Designing an antibody against aspartate 1-decarboxylase

An arginine at the end of three consecutive basic residues marks a loop of bacterial aspartate 1-decarboxylase, the target here. The site also includes a group of aspartates and a patch of isoleucines.

The target sequence is: MERIMCKSKLHRATVTQAELYYEGSVTIDADLMDAADIIPYEKIQVVNINNGSRFESYAIQGKRRSGTICINGAAARNAAVGDHIIIITYANYTEEELKTFKPTIILMDKDNKIKDIKHTNEILEV

The starting antibody Fv is: VH: QVQLQQSGPRLVRPSQTLSLTCAISGDSITNSTAAWSWIRQSPSRGLEWLGRTLFYRRWYDDYAVSVKSRITVNPDTSRNQFTLQLNSVTPEDTALYYCARENYDIMKMEFYFDYWGQGTLVTVSS VL: QSALTQPASVSGSPGQSITISCTGTSSDGGYFDYVSWYQQHPDKAPKVLLYEVSKRASGVSSRFSGSKSGNTASLTISGLQAEDQADYHCSSDSAEDPEVFGGGTKLTVL

A model of the two together, with the target as the first chain:
Amino acid sequence: MERIMCKSKLHRATVTQAELYYEGSVTIDADLMDAADIIPYEKIQVVNINNGSRFESYAIQGKRRSGTICINGAAARNAAVGDHIIIITYANYTEEELKTFKPTIILMDKDNKIKDIKHTNEILEV
Amino acid sequence: QVQLQQSGPRLVRPSQTLSLTCAISGDSITNSTAAWSWIRQSPSRGLEWLGRTLFYRRWYDDYAVSVKSRITVNPDTSRNQFTLQLNSVTPEDTALYYCARENYDIMKMEFYFDYWGQGTLVTVSS
Amino acid sequence: QSALTQPASVSGSPGQSITISCTGTSSDGGYFDYVSWYQQHPDKAPKVLLYEVSKRASGVSSRFSGSKSGNTASLTISGLQAEDQADYHCSSDSAEDPEVFGGGTKLTVL
């Protein structure tokens, strides 16, 4: 039996750009993708803290060291620059893989720099 | 103490492949806060970053746009070393070649070249 | 084309302060937050002086300081000494490459 688990999160990231007329995707600073174990074209879920919207998309690489989080395509109507979001990835894990499973949770500051990295199942309150 | 020791030929003919090796002591090539770069220097162009390899959960490679079609940087974890391959060289590739450790710590946001090899002057001529 | 422009040379007398500039293009979209500076004596590899614009590497004298304004970073050497005679290189990212060096600046101590 496989379980679908929260693999990683970019927690409380800030939207830096919204590009309605680009193909549907989310552009993410590649250093943040590396930290959150996200590869190009990986499926992501976005939760907008400011307005409660949720959508699915895929990640594409943004410039390293930029702090870029850009919502591309029609989803840009569901996010404004400055909104706080959570970017979540999920993966299927076997019972054997779950023996060593820990999620990767990246806590973000207001400039999309990394405040902390947690590998815990505890619920984070901000 | 980190040390980088370079080896390889000093004369390469046009159209051949330039190959250099950098052996690492005092650190591991899989150090996830480091990247492993090749940089060259000539009187006419100064210092030029060519490319790097780094390990963060998986291997990543980055190459300068100017050489991207001709360059490969390969890690060798069993020997704790990395190599430069530059294909189809011309006299314009004549330079002093350095390997360098790049401190690449995305938690601390620290990015700089802190250890350099001794340099290898490579001449490309008939 | 190099994304980082430095003056080819600067000179100063012992005890003076000098400043070396490093200018990126305004169209790169970068904010110049990760500029590094390297000192290189003849026949030696570069040695890091500053990173993240103004932070000193371990063992680097407080005579070396850094700043930025817009897309121009500056290295300032105060209390100039004979051993400061060297080449100085800035480094940052650009729109296309993750690491780019400036053309280098030769400092002559008169």

All structures and outcomes here come from computation, not experiment. H: and L: mark the binder's heavy and light chains, and target residues have no prefix. Numbering is sequential along each chain and follows no antibody scheme. Each mutant is made from the working design, the best one so far.

Does H:M107W, which replaces a CDR-H3 methionine lying against I114, D116 and I117, hurt or help binding? It is predicted to hurt badly. The mutant has no reliable bound structure, perhaps because a rigid indole cannot fit where the flexible methionine does.

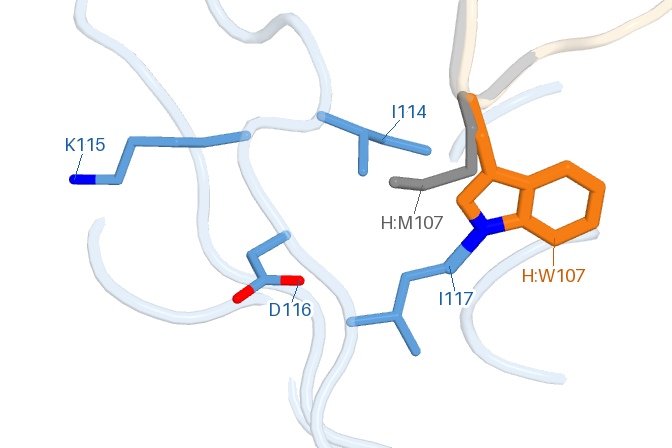
H:M107W beside I114, K115, D116 and I117, with the old side chain gray, the new one orange and target residues blue. Each close-up shows one of several predicted models, with close polar atoms joined by dashes; the text counts only contacts that most of the models share.

H:Y104 in CDR-H3 rests on D31 and hydrogen-bonds to it, so does H:Y104D cost anything? Yes, much predicted binding is lost. No convincing complex emerges, probably because the mutation removes the ring and sets one carboxylate against another.

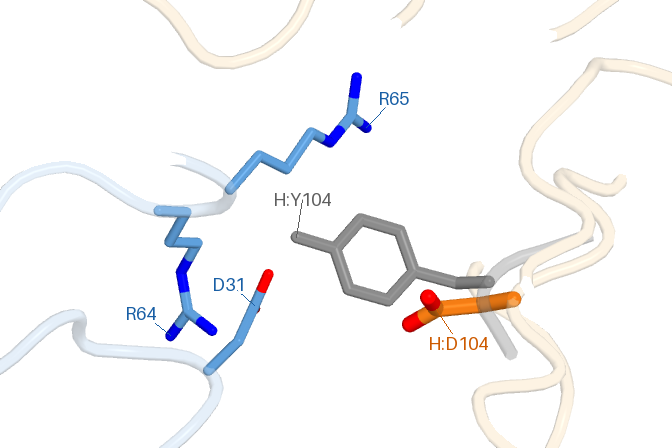
H:Y104D overlaid on the earlier pose, with D31, R64 and R65.

Which way does binding move with L:S94T, at a CDR-L3 serine that only grazes K63? Upward, in the prediction, and this becomes the working design. The threonine's backbone hydrogen-bonds to K63, and L:Y31 now lies against that lysine too. The branched side chain may steady the loop in a suitable shape.

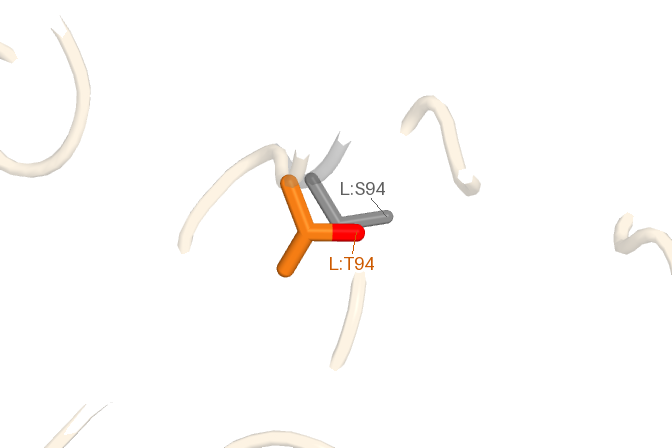
L:S94T, with no target residue near enough to draw.

H:F111 in CDR-H3 presses against R65, so does H:F111L leave binding better or worse? Far worse, as modelled. The antibody can no longer be placed with confidence, which suggests that leucine cannot reproduce the fit of the flat phenyl ring against the arginine.

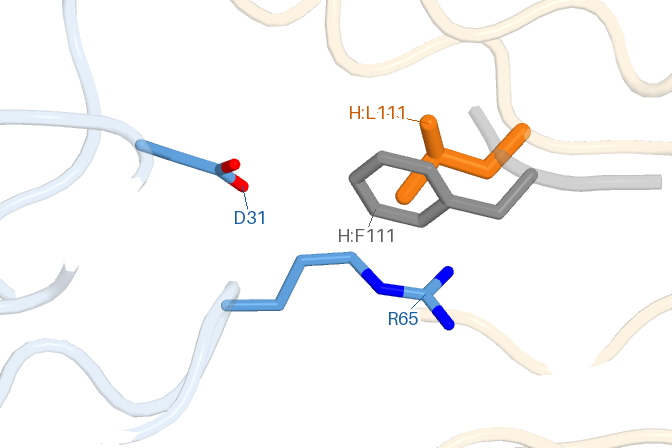
H:F111L with D31 and R65.

Does H:F111W, which enlarges that ring beside R65, hurt or help? It hurts predicted binding severely. Again there is no dependable complex. Tryptophan generally pairs well with arginine, so the difficulty may be a lack of room.

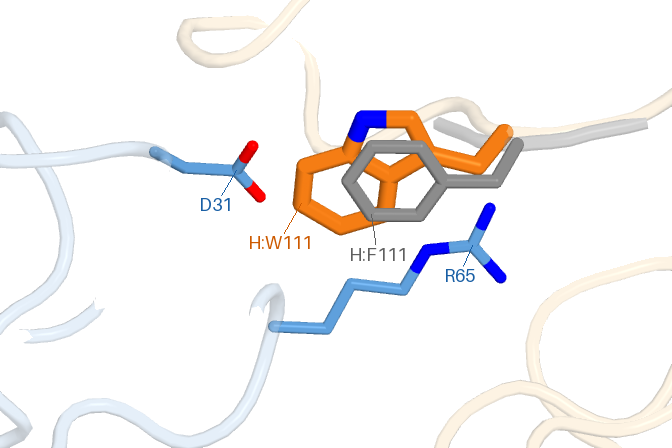
H:F111W overlaid on the earlier pose, with D31 and R65.

Is there a cost to H:F111Y, which adds a hydroxyl to the ring touching R65? Yes, the computed loss is large. No trustworthy structure is available to explain it, but the three substitutions together suggest a space closely matched to phenylalanine.

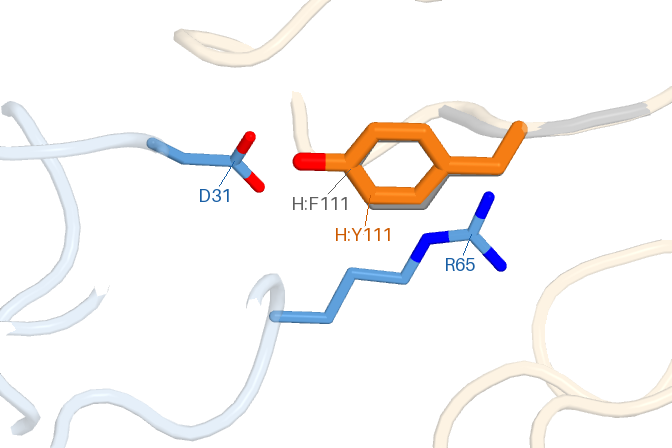
H:F111Y overlaid on the earlier pose, with D31 and R65.

Where does binding go with L:E99R, at a CDR-L3 glutamate that forms a salt bridge with R65? Downward, by prediction. The new arginine sits near R65, and the salt bridge from H:E102 to R65 also disappears. H:Y104 shifts its packing from D31 to R65, while H:M107 gains A35 and L:Y31 gains S66. Repulsion and the lost bridges probably outweigh these additions.

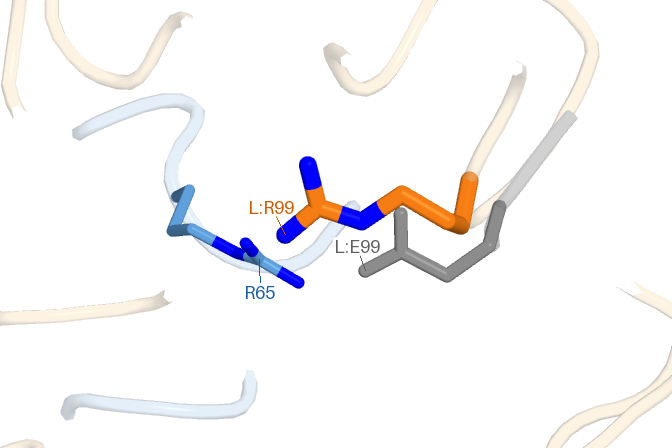
L:E99R with R65.

L:Y34 in CDR-L1 also leans on R65, so is binding better or worse with L:Y34K? It is expected to be much worse. The bound arrangement becomes uncertain, plausibly because a positive charge replaces an aromatic neighbour of the arginine.

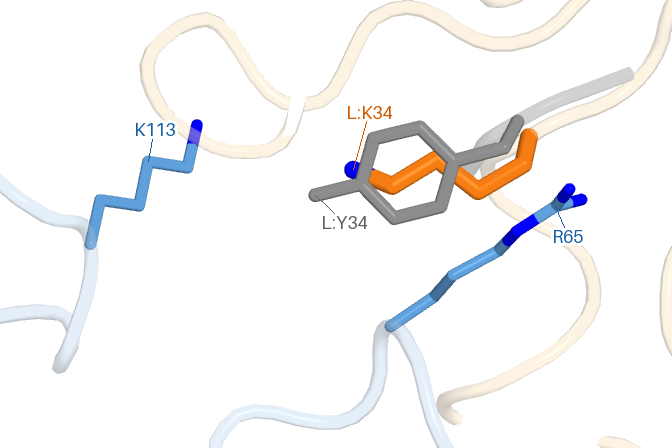
L:Y34K with R65 and K113.

Does H:Y60K, at a CDR-H2 tyrosine that touches and hydrogen-bonds to D34, hurt or help? It helps predicted binding greatly and joins L:S94T in the working design. The lysine still lies along D34 and now forms a salt bridge with it. That pairing seems to outweigh the new closeness to positively charged R64.

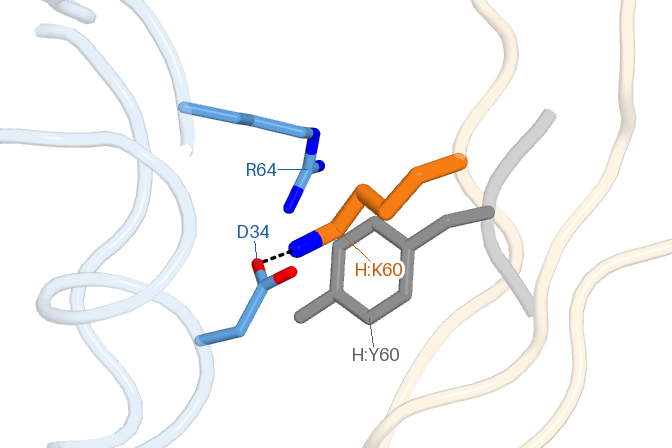
H:Y60K with D34 and R64.

Does L:A95F cost anything, at a CDR-L3 alanine that scarcely reaches K63? No, modelled binding holds about level, and the working design keeps alanine. Phenylalanine also only brushes K63, so its extra surface apparently goes unused.

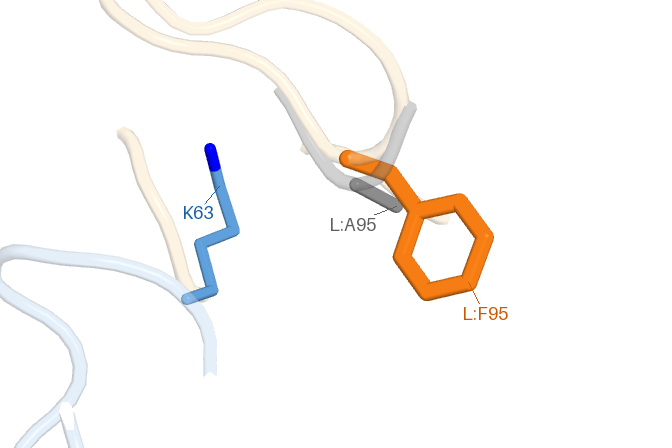
L:A95F with K63.

H:I106 in CDR-H3 sits against D31 and I114, so which way does H:I106Y move binding? Downward, as computed. Tyrosine keeps D31 and adds packing and a hydrogen bond with D34, but both this position and H:M107 lose I114. The polar gain seems a poor exchange for that hydrophobic contact.

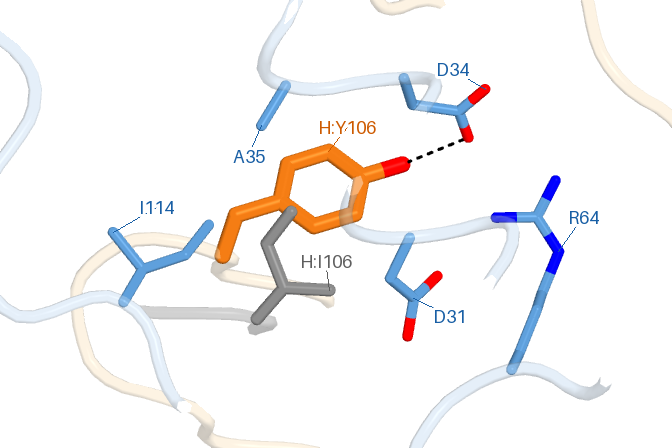
H:I106Y with D31, D34, A35, R64 and I114.

Is binding better or worse with L:Y31W, at the CDR-L1 tyrosine resting on K63? Neither, as the predictions are about equal, and tyrosine stays. Tryptophan makes no lasting contact with the target, which suggests that the tyrosine's contact contributes little.

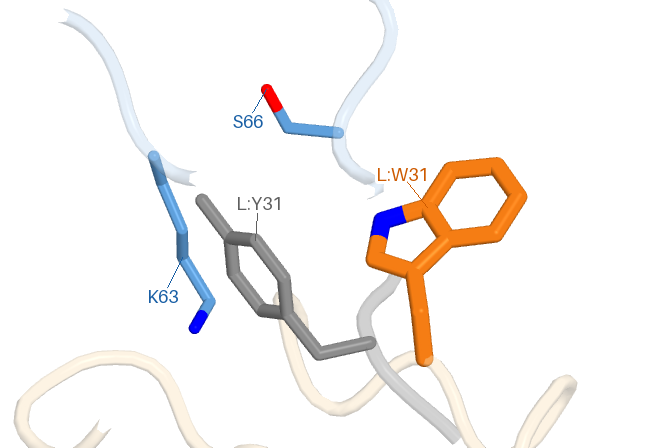
L:Y31W with K63 and S66.

Does L:D97E, at a CDR-L3 aspartate on the fringe of K63, hurt or help? Neither, by prediction, and it is not kept. The longer glutamate still hardly meets K63, so the added reach appears to bring no useful charge pair.

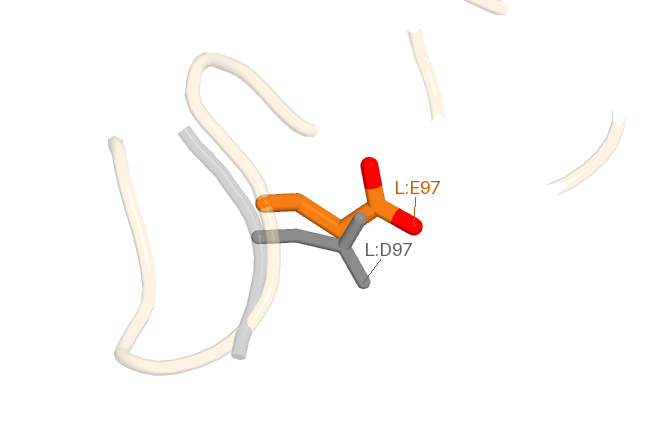
L:D97E, with no target residue near enough to draw.

H:M107 now lies against I114 and I117, so does H:M107A carry a cost? Yes, predicted binding is lost. Alanine keeps only I117, and H:I106 also loses I114, although L:D93 gains contact with R65. A methyl group is probably too short to cover the isoleucine patch.

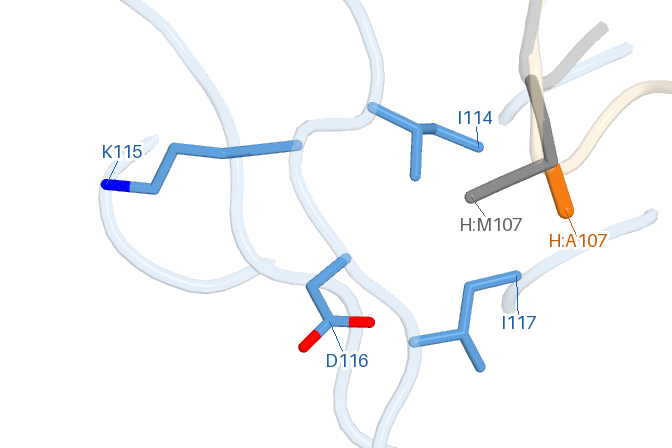
H:M107A with I114, K115, D116 and I117.

Which way does binding move with H:R57N, at a CDR-H2 arginine that touches D37 and hydrogen-bonds to the backbone of D34 and A35? Upward, in the model, and the mutation enters the working design. Asparagine keeps the D34 bond and the D37 contact but gives up the A35 bond, while L:D93 settles against R65. These contacts do not clearly explain the gain, though a shorter side chain may be easier to hold in place.

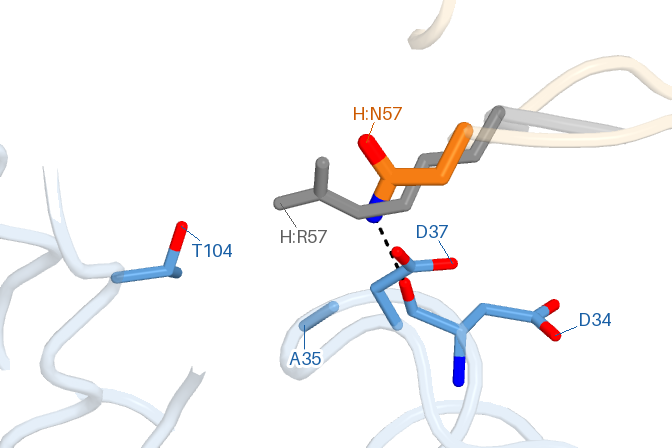
H:R57N with D34, A35, D37 and T104.

Does L:Y31L, which swaps the ring on K63 for an aliphatic side chain, leave binding better or worse? Neither, as computed binding looks about equal, and the working design is unchanged. Leucine only skims K63, while L:D93 gains packing and a salt bridge there, which may compensate.

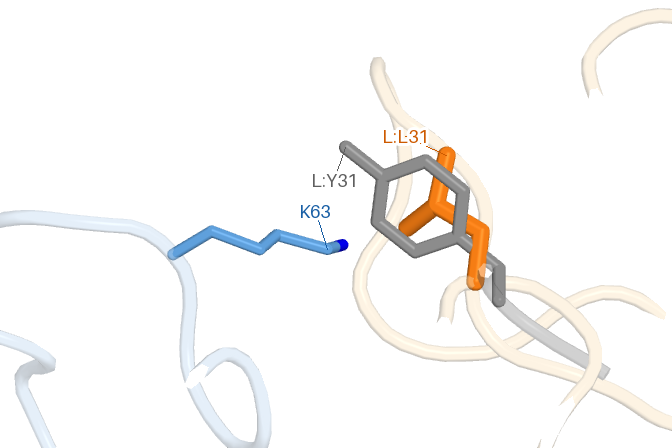
L:Y31L with K63.

Does L:Y31Q, which puts an amide in place of the same ring on K63, hurt or help? Neither, in the prediction, so tyrosine remains. Glutamine has no stable target contact, and L:D93 again bridges to K63. This position seems tolerant of quite different side chains.

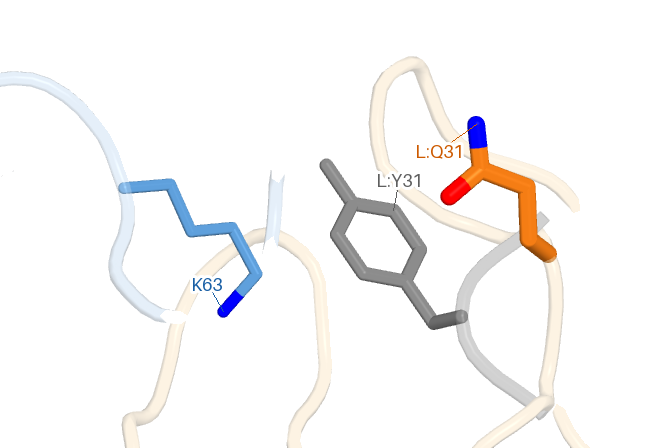
L:Y31Q with K63.

The best design overall is H:R57N/H:Y60K/L:S94T. It is predicted to bind far better than the starting antibody, and its interface is modelled with confidence.

Its sequence is: VH: QVQLQQSGPRLVRPSQTLSLTCAISGDSITNSTAAWSWIRQSPSRGLEWLGRTLFYNRWKDDYAVSVKSRITVNPDTSRNQFTLQLNSVTPEDTALYYCARENYDIMKMEFYFDYWGQGTLVTVSS VL: QSALTQPASVSGSPGQSITISCTGTSSDGGYFDYVSWYQQHPDKAPKVLLYEVSKRASGVSSRFSGSKSGNTASLTISGLQAEDQADYHCSSDTAEDPEVFGGGTKLTVL

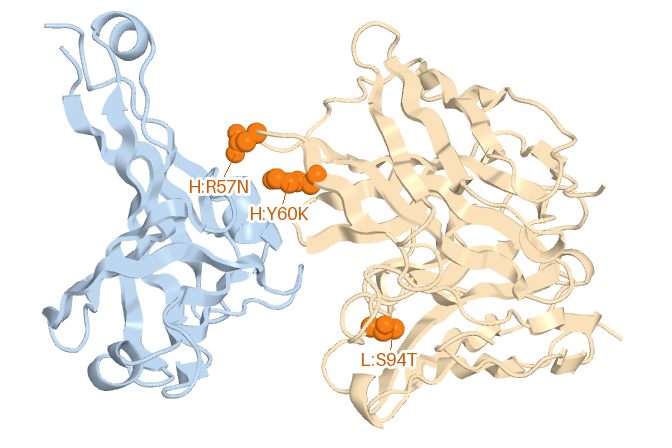
The whole final complex, with the target pale blue, the binder pale orange and the side chains of H:R57N/H:Y60K/L:S94T as orange spheres.

What, then, does this target want from a binder? Around R65, the predictions favor aromatic rings and acids: phenylalanine specifically at H:111, tyrosine at L:34, and salt bridges from H:E102, L:D93 and L:E99. Beside them, H:D62 pairs with R64, and threonine at L:94 supports a backbone hydrogen bond to K63.

At the aspartates, the predictions favor positive charges and hydrogen-bond donors: H:K60 for D34, H:Y104 for D31 and the compact H:N57 for the D34 backbone. H:R58, which is never varied, pairs with D37. The patch at I114 and I117 suits medium-sized hydrophobic side chains such as H:I106 and H:M107.

The changes to avoid, on these predictions, are a positive charge at L:34 or L:99, an acid at H:104, a bulky ring at H:106 or H:107, trimming H:M107 to alanine, and even conservative replacement of H:F111. The substitutions tried at L:31, L:95 and L:97, on the rim near K63, make little difference to predicted binding.